Refining a minibinder against a DUF3718 domain-containing protein

The binder covers an extended strand on a DUF3718 domain-containing protein, along with parts of the neighbouring helices and loops. This surface offers backbone hydrogen bonds and a mix of aromatic, aliphatic and charged side chains.

Target sequence: MLALKKLTCALVLCSPLYVSAKPLYVPTDDSIGTRLCVSAAMDIPIRFHRLQQHSGLTLSYIAKELRCNGESIGDFAYEAGNTYVAKRLNRHNPKATYTEIKDIAKQKDADKEKIIHVSGS

Starting binder, 88 residues: ENDFYYKIRVLLSDDQSIVLDPYKNKDKVEIEYKDYNGKILKPSERKSGISPKKLKQVKKLMKKQLKSKSKRSYSRYEFVDGKLIRVD

The two are predicted to dock like this:
């Protein structure tokens, strides 16, 4: 009788499936630039803000000068799906435009757990 | 630096993309194949490519965006039946 409920509860508790679709961002070093990059990709805005304040670097400086894997930190955050942080950063970087185009002839070719190694400089 | 340039990224798969940066060579638009870590991919590492017809549309979009560079913007497009369609 309750066997159907076990399956249903399992589906409800599968919230991690929704979250696990995101890449894992892993720092390559301990520098504050790398930490800011990882935070911009993965952290909610308040945690990113706290790290930025702790760093002693202005949001404007970070937005303009910090590169995450060679990209501006705002673009890096946007690619990661952290749109709130990306928008805050990009207020300070009005000269850059980022366009993403999906050409999905072969989405999900292999089971690739994405581990993105992050270097901030 | 790179903050003065417009970039277009074409997602070819969940781990490979093409990046276009019109200011990397002033008079030319060059494409680079990259993985999701930013590594430049050799031809032997590329799983797929972009057709010339699709690339032409991407370059046309890039030129249009360069003309309208009055503001910072994020935009998302998809190819639907070979046609570049804005989706955001």
């Amino acid at each position: 009788m309750l066997a159907l409920k076990k399956l249903t509860c399992a589906l409800v508790l599968c919230s991690p499936l929704y979250v696990s679709a995101k890449p894992l961002y892993v720092p390559t070093d301990d520098s504050i630039g790398t930490r800011l990059c990882v935070s911009a990709a993965m952290d909610i805005p308040i945690r990113f803000h706290r790290l930025q304040q702790h760093s002693g670097l202005t949001l404007s400086y970070i937005a303009k000068e910090l590169r995450c894997n060679g990209e501006s930190i705002g673009d890096f955050a946007y690619e990661a799906g952290n749109t709130y942080v990306a928008k805050r950063l990009n207020r300070h970087n009005p000269k850059a435009t980022y366009t993403e185009i999906k050409d999905i002839a072969k989405q999900k070719d292999a089971d690739k757990e994405k581990i993105i190694h992050v270097s901030g400089s | 630096e790179n903050d003065f340039y417009y970039k277009i990224r074409v997602l070819l798969s969940d781990d490979q993309s093409i990046v276009l940066d019109p200011y990397k060579n002033k008079d030319k638009v060059e494409i680079e194949y990259k993985d999701y870590n930013g590594k430049i991919l050799k031809p032997s590492e590329r799983k797929s490519g972009i057709s010339p017809k699709k690339l032409k549309q991407v370059k046309k979009l890039m030129k249009k965006q360069l003309k309208s560079k009055s503001k910072r913007s994020y935009s998302r497009y998809e190819f639907v039946d070979g046609k570049l369609i804005r989706v955001d």

The binder's first and fourth strands pair with the target strand around Thr97 to Lys102. Each round makes replacements in the best design so far, called the reference. Every structure and effect described here is computed, not measured.

Round 1 makes D3N, at a loop aspartate that grazes target Lys95. The predicted verdict is essentially unchanged binding, so the reference stays. Asn3 only brushes target Pro94, and such marginal contact probably contributes little.

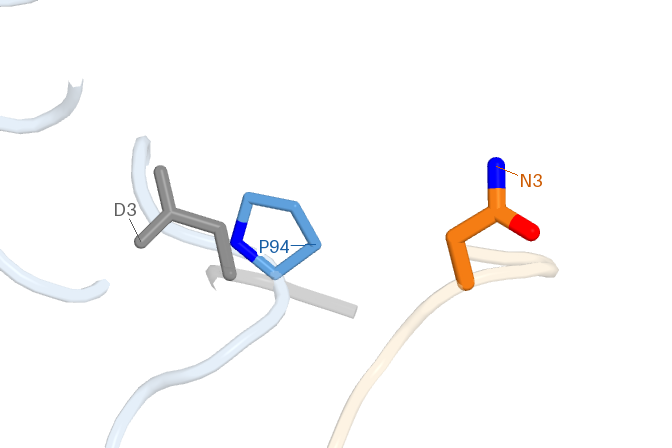
D3N near target Pro94, with the old binder laid onto the new pose, the old side chain gray, the new one orange and target residues blue. Each close-up shows one of several predicted models, with close polar atoms joined by dashes; the text counts only contacts that most of the models share.

Round 2 tries F79Y in the fourth strand, where phenylalanine rests against target Ile101 and Asp103. What it produces is tighter predicted binding, and it joins the reference. Tyr79 keeps that packing, while binder Asp15 gains a salt bridge to target Lys114. The added hydroxyl has no evident partner, so the cause is unclear.

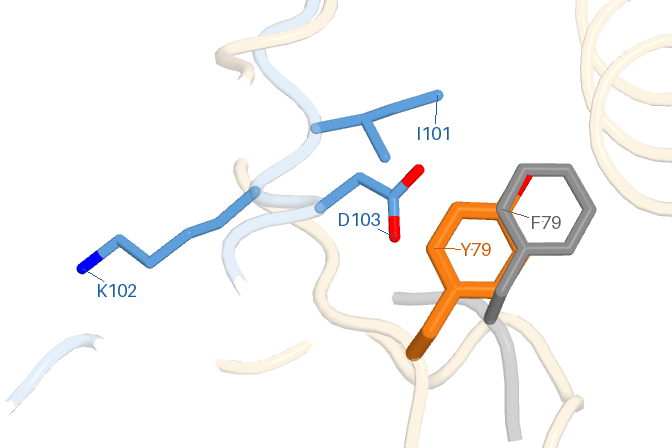
F79Y beside target Ile101, Lys102 and Asp103.

Round 3 combines V10N, V19I and Y74L. Val10 touches target Ile101, Val19 has no steady contact, and Tyr74 lies against target Tyr78 and Tyr98 while hydrogen bonding to Gly74, Asp75 and Asn90. The set makes predicted binding much weaker and is dropped. No reliable pose emerges, though lost aromatic and hydrophobic packing could be responsible.

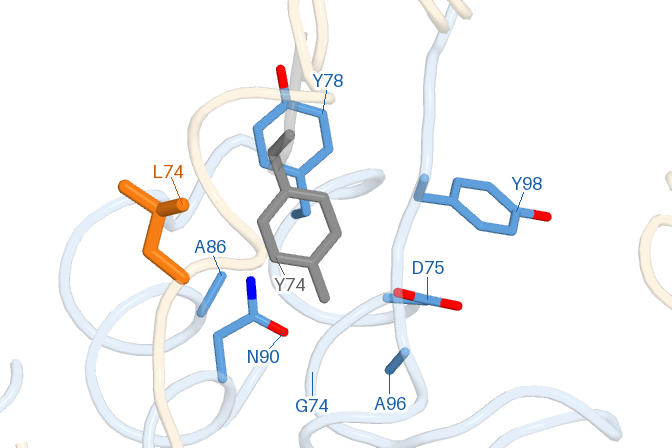
Y74L, laid onto the earlier pose, among target Asp75, Tyr78, Asn90 and Tyr98.

Round 4 brings K7T, Y77N and E78Q, at strand residues touching target Tyr98, Thr99 and Lys102, respectively. The variant's modelled grip loosens, and the reference stands. Its pose is uncertain, and no single replacement can be blamed.

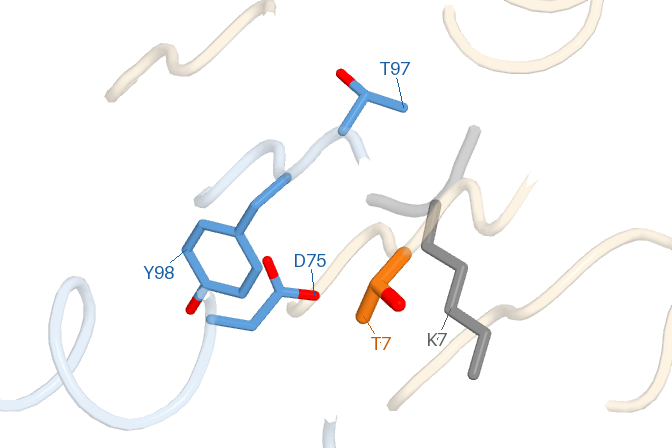
K7T near target Asp75, Thr97 and Tyr98.

Round 5 combines Y6V, P22K, S73Q and Y74F. Tyr6 touches target Thr97, Pro22 has no lasting contact, Ser73 pairs with the backbone of target Tyr98, and Tyr74 hydrogen bonds to the target's helices. In this variant, the predicted hold is stronger, and all four are carried forward. Phe74 gives up those hydrogen bonds but nestles against target Gly74, Tyr78, Ala86, Lys87, Asn90 and Tyr98. The pocket may prefer a plain ring, although Y74F is not tested alone.

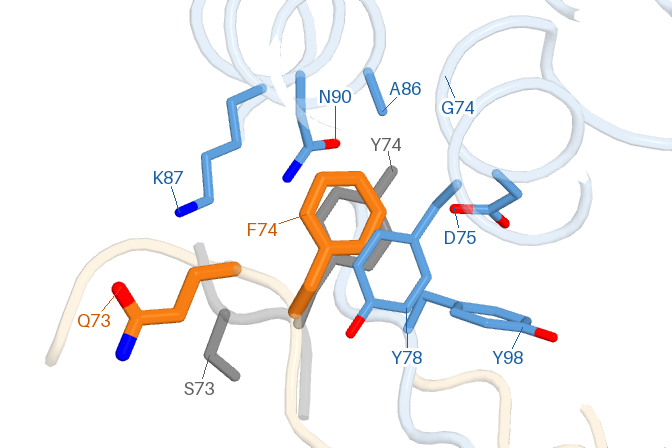
Y74F and S73Q with target Tyr78, Ala86, Lys87, Asn90 and Tyr98.

Round 6 makes I8G, F74L, S75R and E78W. Ile8 touches target Thr99 and Ile101, Phe74 occupies its pocket, Ser75 hydrogen bonds to target Thr99, and Glu78 meets target Lys102. The computed verdict is greatly reduced binding, and none is kept. The pose is unreliable, but glycine could destabilize the first strand, and bulkier residues could crowd the fourth.

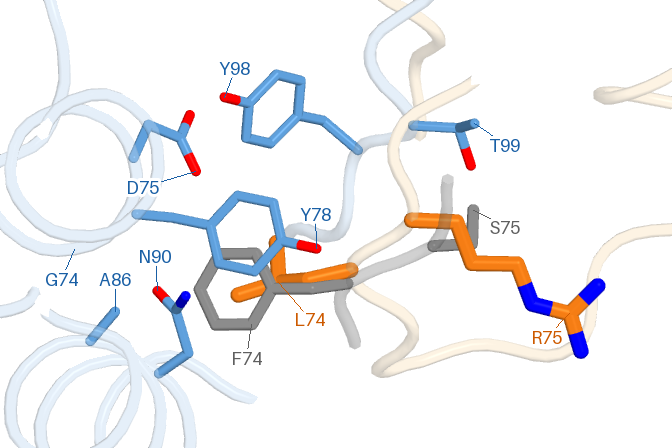
F74L and S75R near target Tyr78, Asn90, Tyr98 and Thr99.

Round 7 tries Y36L, F74L and R76V. Tyr36 touches target Lys114 and Ile116, Phe74 sits in its pocket, and Arg76 hydrogen bonds to target Tyr78 and forms a salt bridge with Glu100. What they produce is far weaker predicted binding, so the reference stays. Leu36 keeps its contacts, but Leu74 reaches only target Tyr78 and Tyr98, and Val76 loses both of arginine's partners. Either loss could matter.

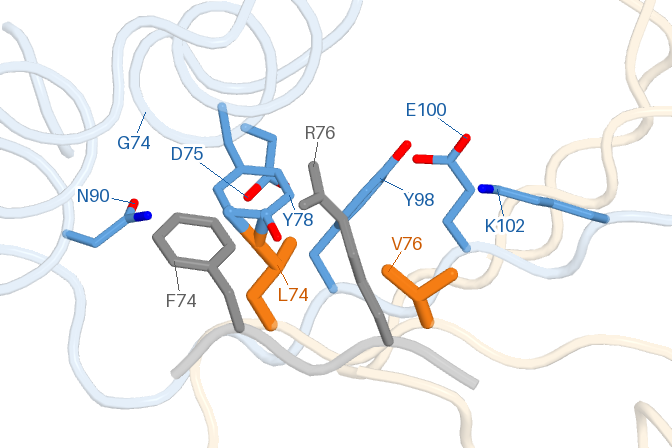
F74L and R76V with target Tyr78, Tyr98, Glu100 and Lys102.

Round 8 tests D14R, at a loop residue whose backbone hydrogen bonds to target Lys114. It makes predicted binding little different and is not kept. Arg14 adds hydrogen bonds to the backbone of target Ala110 and Lys112, but these may be worth little more than bonds to water.

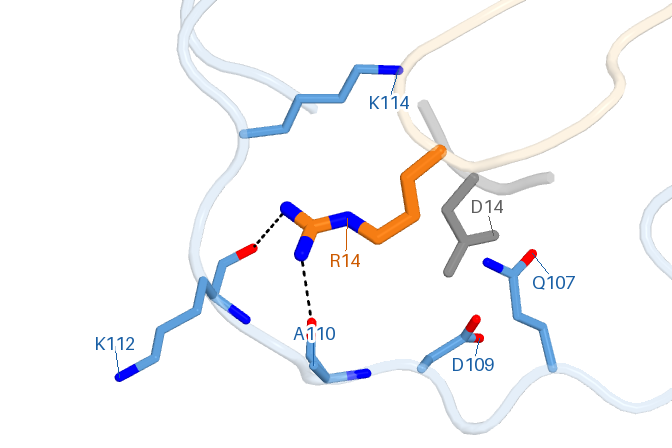
D14R near target Ala110, Lys112 and Lys114.

Round 9 makes N37Y, where a loop asparagine hydrogen bonds to target Asn69 and His117. The variant's computed grip loosens, so Asn37 stays. Tyr37 lies against both residues without those bonds, suggesting that packing cannot substitute for the polar fit.

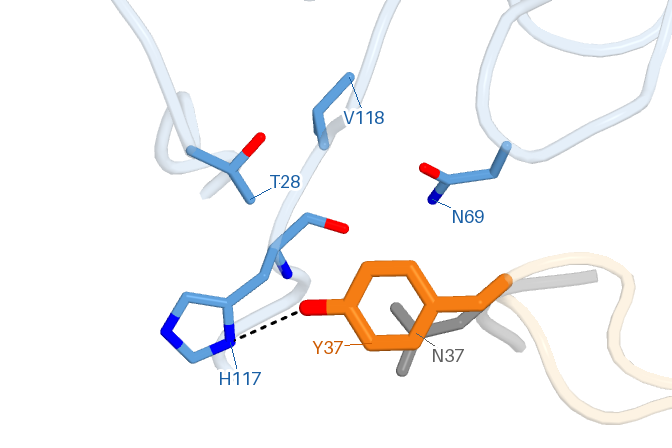
N37Y near target Asn69 and His117, with the old binder laid onto the new pose.

Round 10 tests R9I in the first strand, where arginine touches target Tyr98 and forms a salt bridge with Glu79. In this variant, the predicted hold is weaker, and Arg9 remains. Ile9 preserves the backbone pairing and the Tyr98 contact, which points to the lost charge pair.

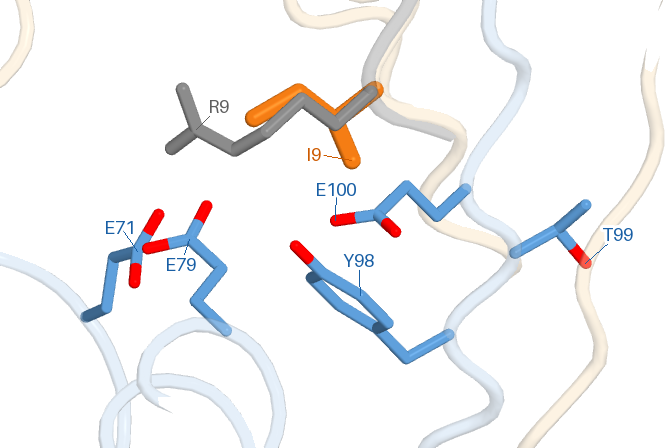
R9I with target Glu71, Glu79 and Tyr98.

Round 11 makes Q73E, at the loop residue paired with the backbone of target Tyr98. The predicted verdict is reduced binding, so Gln73 stays. Glu73 keeps that pairing, and the contacts do not explain the decline.

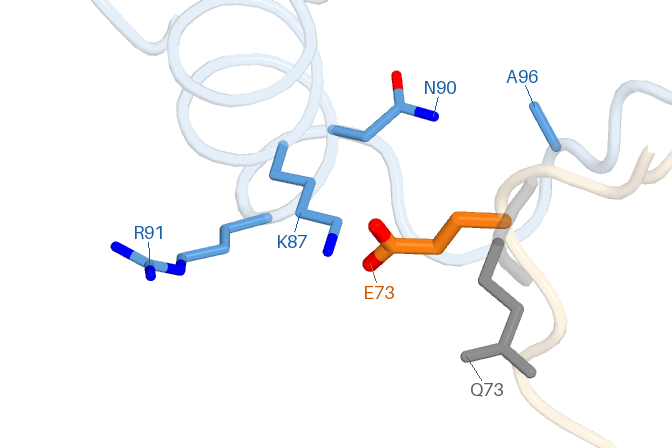
Q73E near target Lys87, Asn90 and Arg91.

Round 12 tries Y5A, where tyrosine touches target Ala96 and makes backbone bonds with Lys95 and Thr97. What it produces is practically unaltered predicted binding, and the reference stands. Ala5 retains only the Thr97 pairing, so the ring seems dispensable.

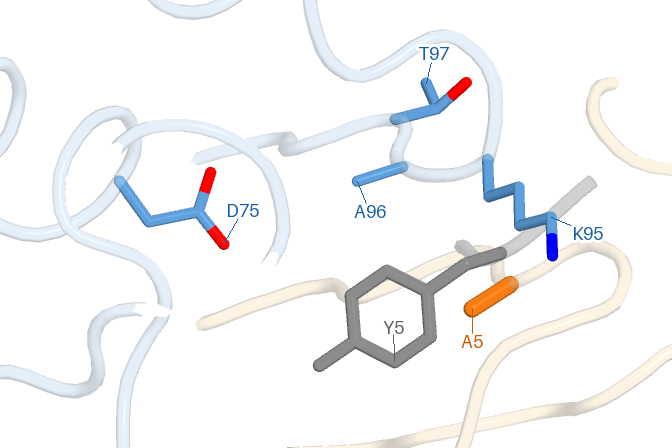
Y5A beside target Lys95, Ala96 and Thr97.

Round 13 combines V6M, L12E and E78R. Val6 grazes target Thr97, Leu12 skims target Asp103 and Ala105, and Glu78 rests on target Lys102. Together they make modelled binding much weaker and are discarded. Glu12 and Arg78 might each face a like charge, but without a dependable pose this is conjecture.

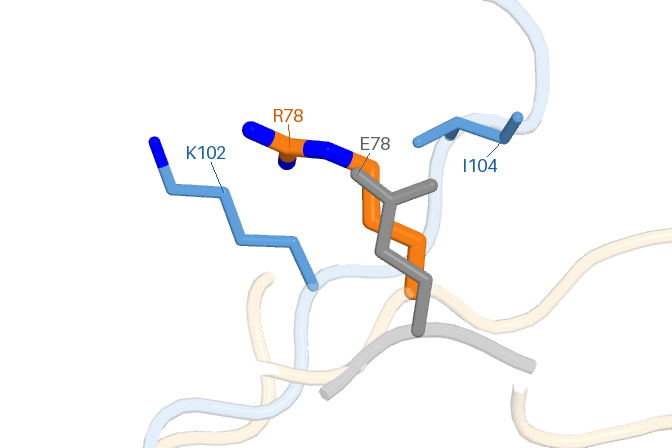
E78R near target Lys102 and Ile104.

Round 14 tests R76V alone, replacing the arginine that engages target Tyr78 and Glu100. The predicted grip loosens sharply, and Arg76 stays. Val76 touches target Lys102 instead, lacking the reach and charge for the old contacts. This replacement could by itself account for round 7.

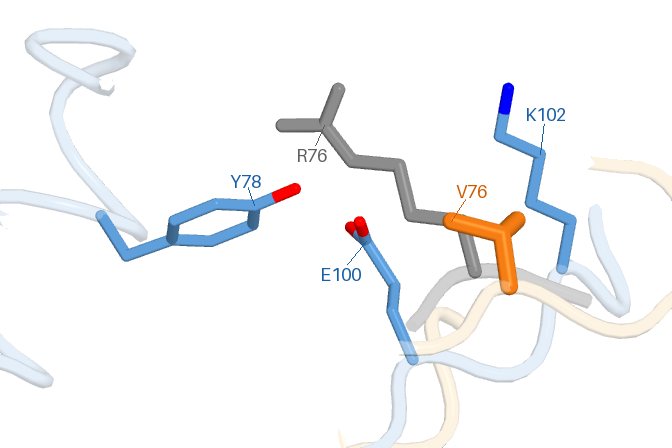
R76V with target Tyr78, Glu100 and Lys102.

Round 15 makes L11F in the first strand, where leucine touches target Glu100 and makes backbone bonds with Ile101 and Asp103. In this variant, the predicted hold is much stronger, and it becomes the reference. Phe11 keeps those contacts and also reaches target Glu79. The broader ring probably covers the nonpolar stems of both glutamates.

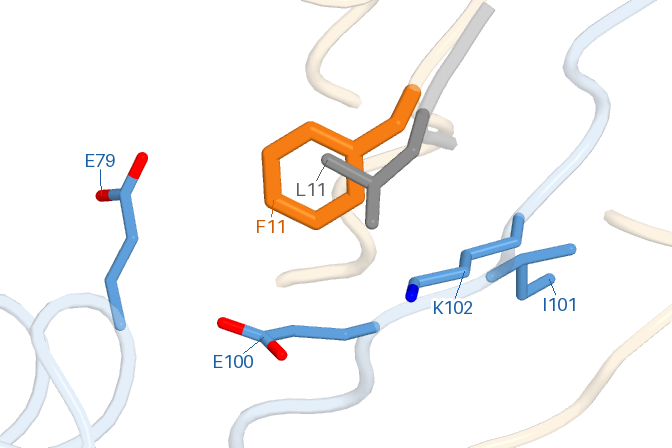
L11F with target Glu79, Glu100, Ile101 and Lys102.

Round 16 brings L12M, S13G and L61M. Leu12 and Ser13 lightly touch the target around Ile104, while helical Leu61 grazes target Thr99 and Ile101. The predicted verdict is improved binding, and all three are kept. Their contacts remain slight, but binder Arg76 now packs against target Glu100, and binder Asp88 hydrogen bonds to target Tyr78. The interface may settle differently, with no one replacement clearly responsible.

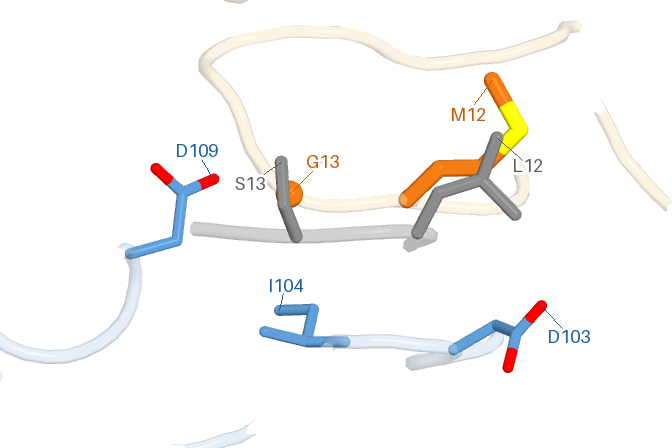
L12M and S13G near target Asp103, Ile104 and Asp109.

The best design carries Y6V, L11F, L12M, S13G, P22K, L61M, S73Q, Y74F and F79Y. It is predicted to bind far better than the start, with a confidently modelled interface.

Final binder: ENDFYVKIRVFMGDDQSIVLDKYKNKDKVEIEYKDYNGKILKPSERKSGISPKKLKQVKKMMKKQLKSKSKRQFSRYEYVDGKLIRVD

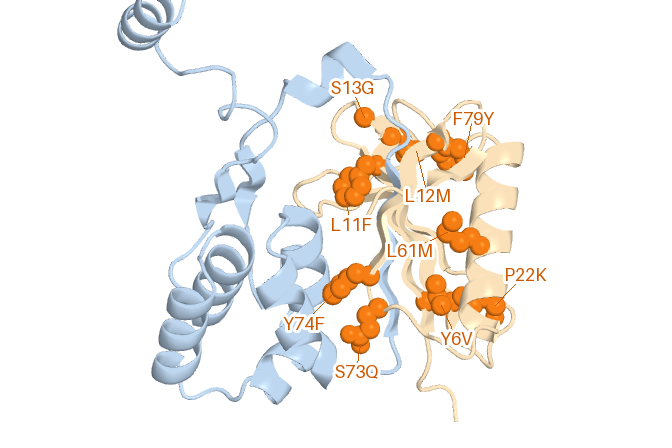
The final complex, with the target pale blue, the binder pale orange and side chains that differ from the start as orange spheres.

The predictions favor a binder whose strands pair with both edges of the target strand, with binder Ile8, Val10 and Tyr79 covering target Ile101. Single replacements support arginine at binder positions 9 and 76, facing target Glu79 and Glu100, and phenylalanine at 11, spanning both. They also favor tyrosine over phenylalanine at 79, asparagine over tyrosine at 37, and glutamine over glutamate at 73. Phenylalanine appears to suit position 74, though that evidence comes from combined replacements.

The changes tried at binder positions 3, 5 and 14 offer little. Above all, the predictions argue against trading Arg9 or Arg76 for aliphatic residues and, less certainly, against leucine at 74 or replacing Glu78.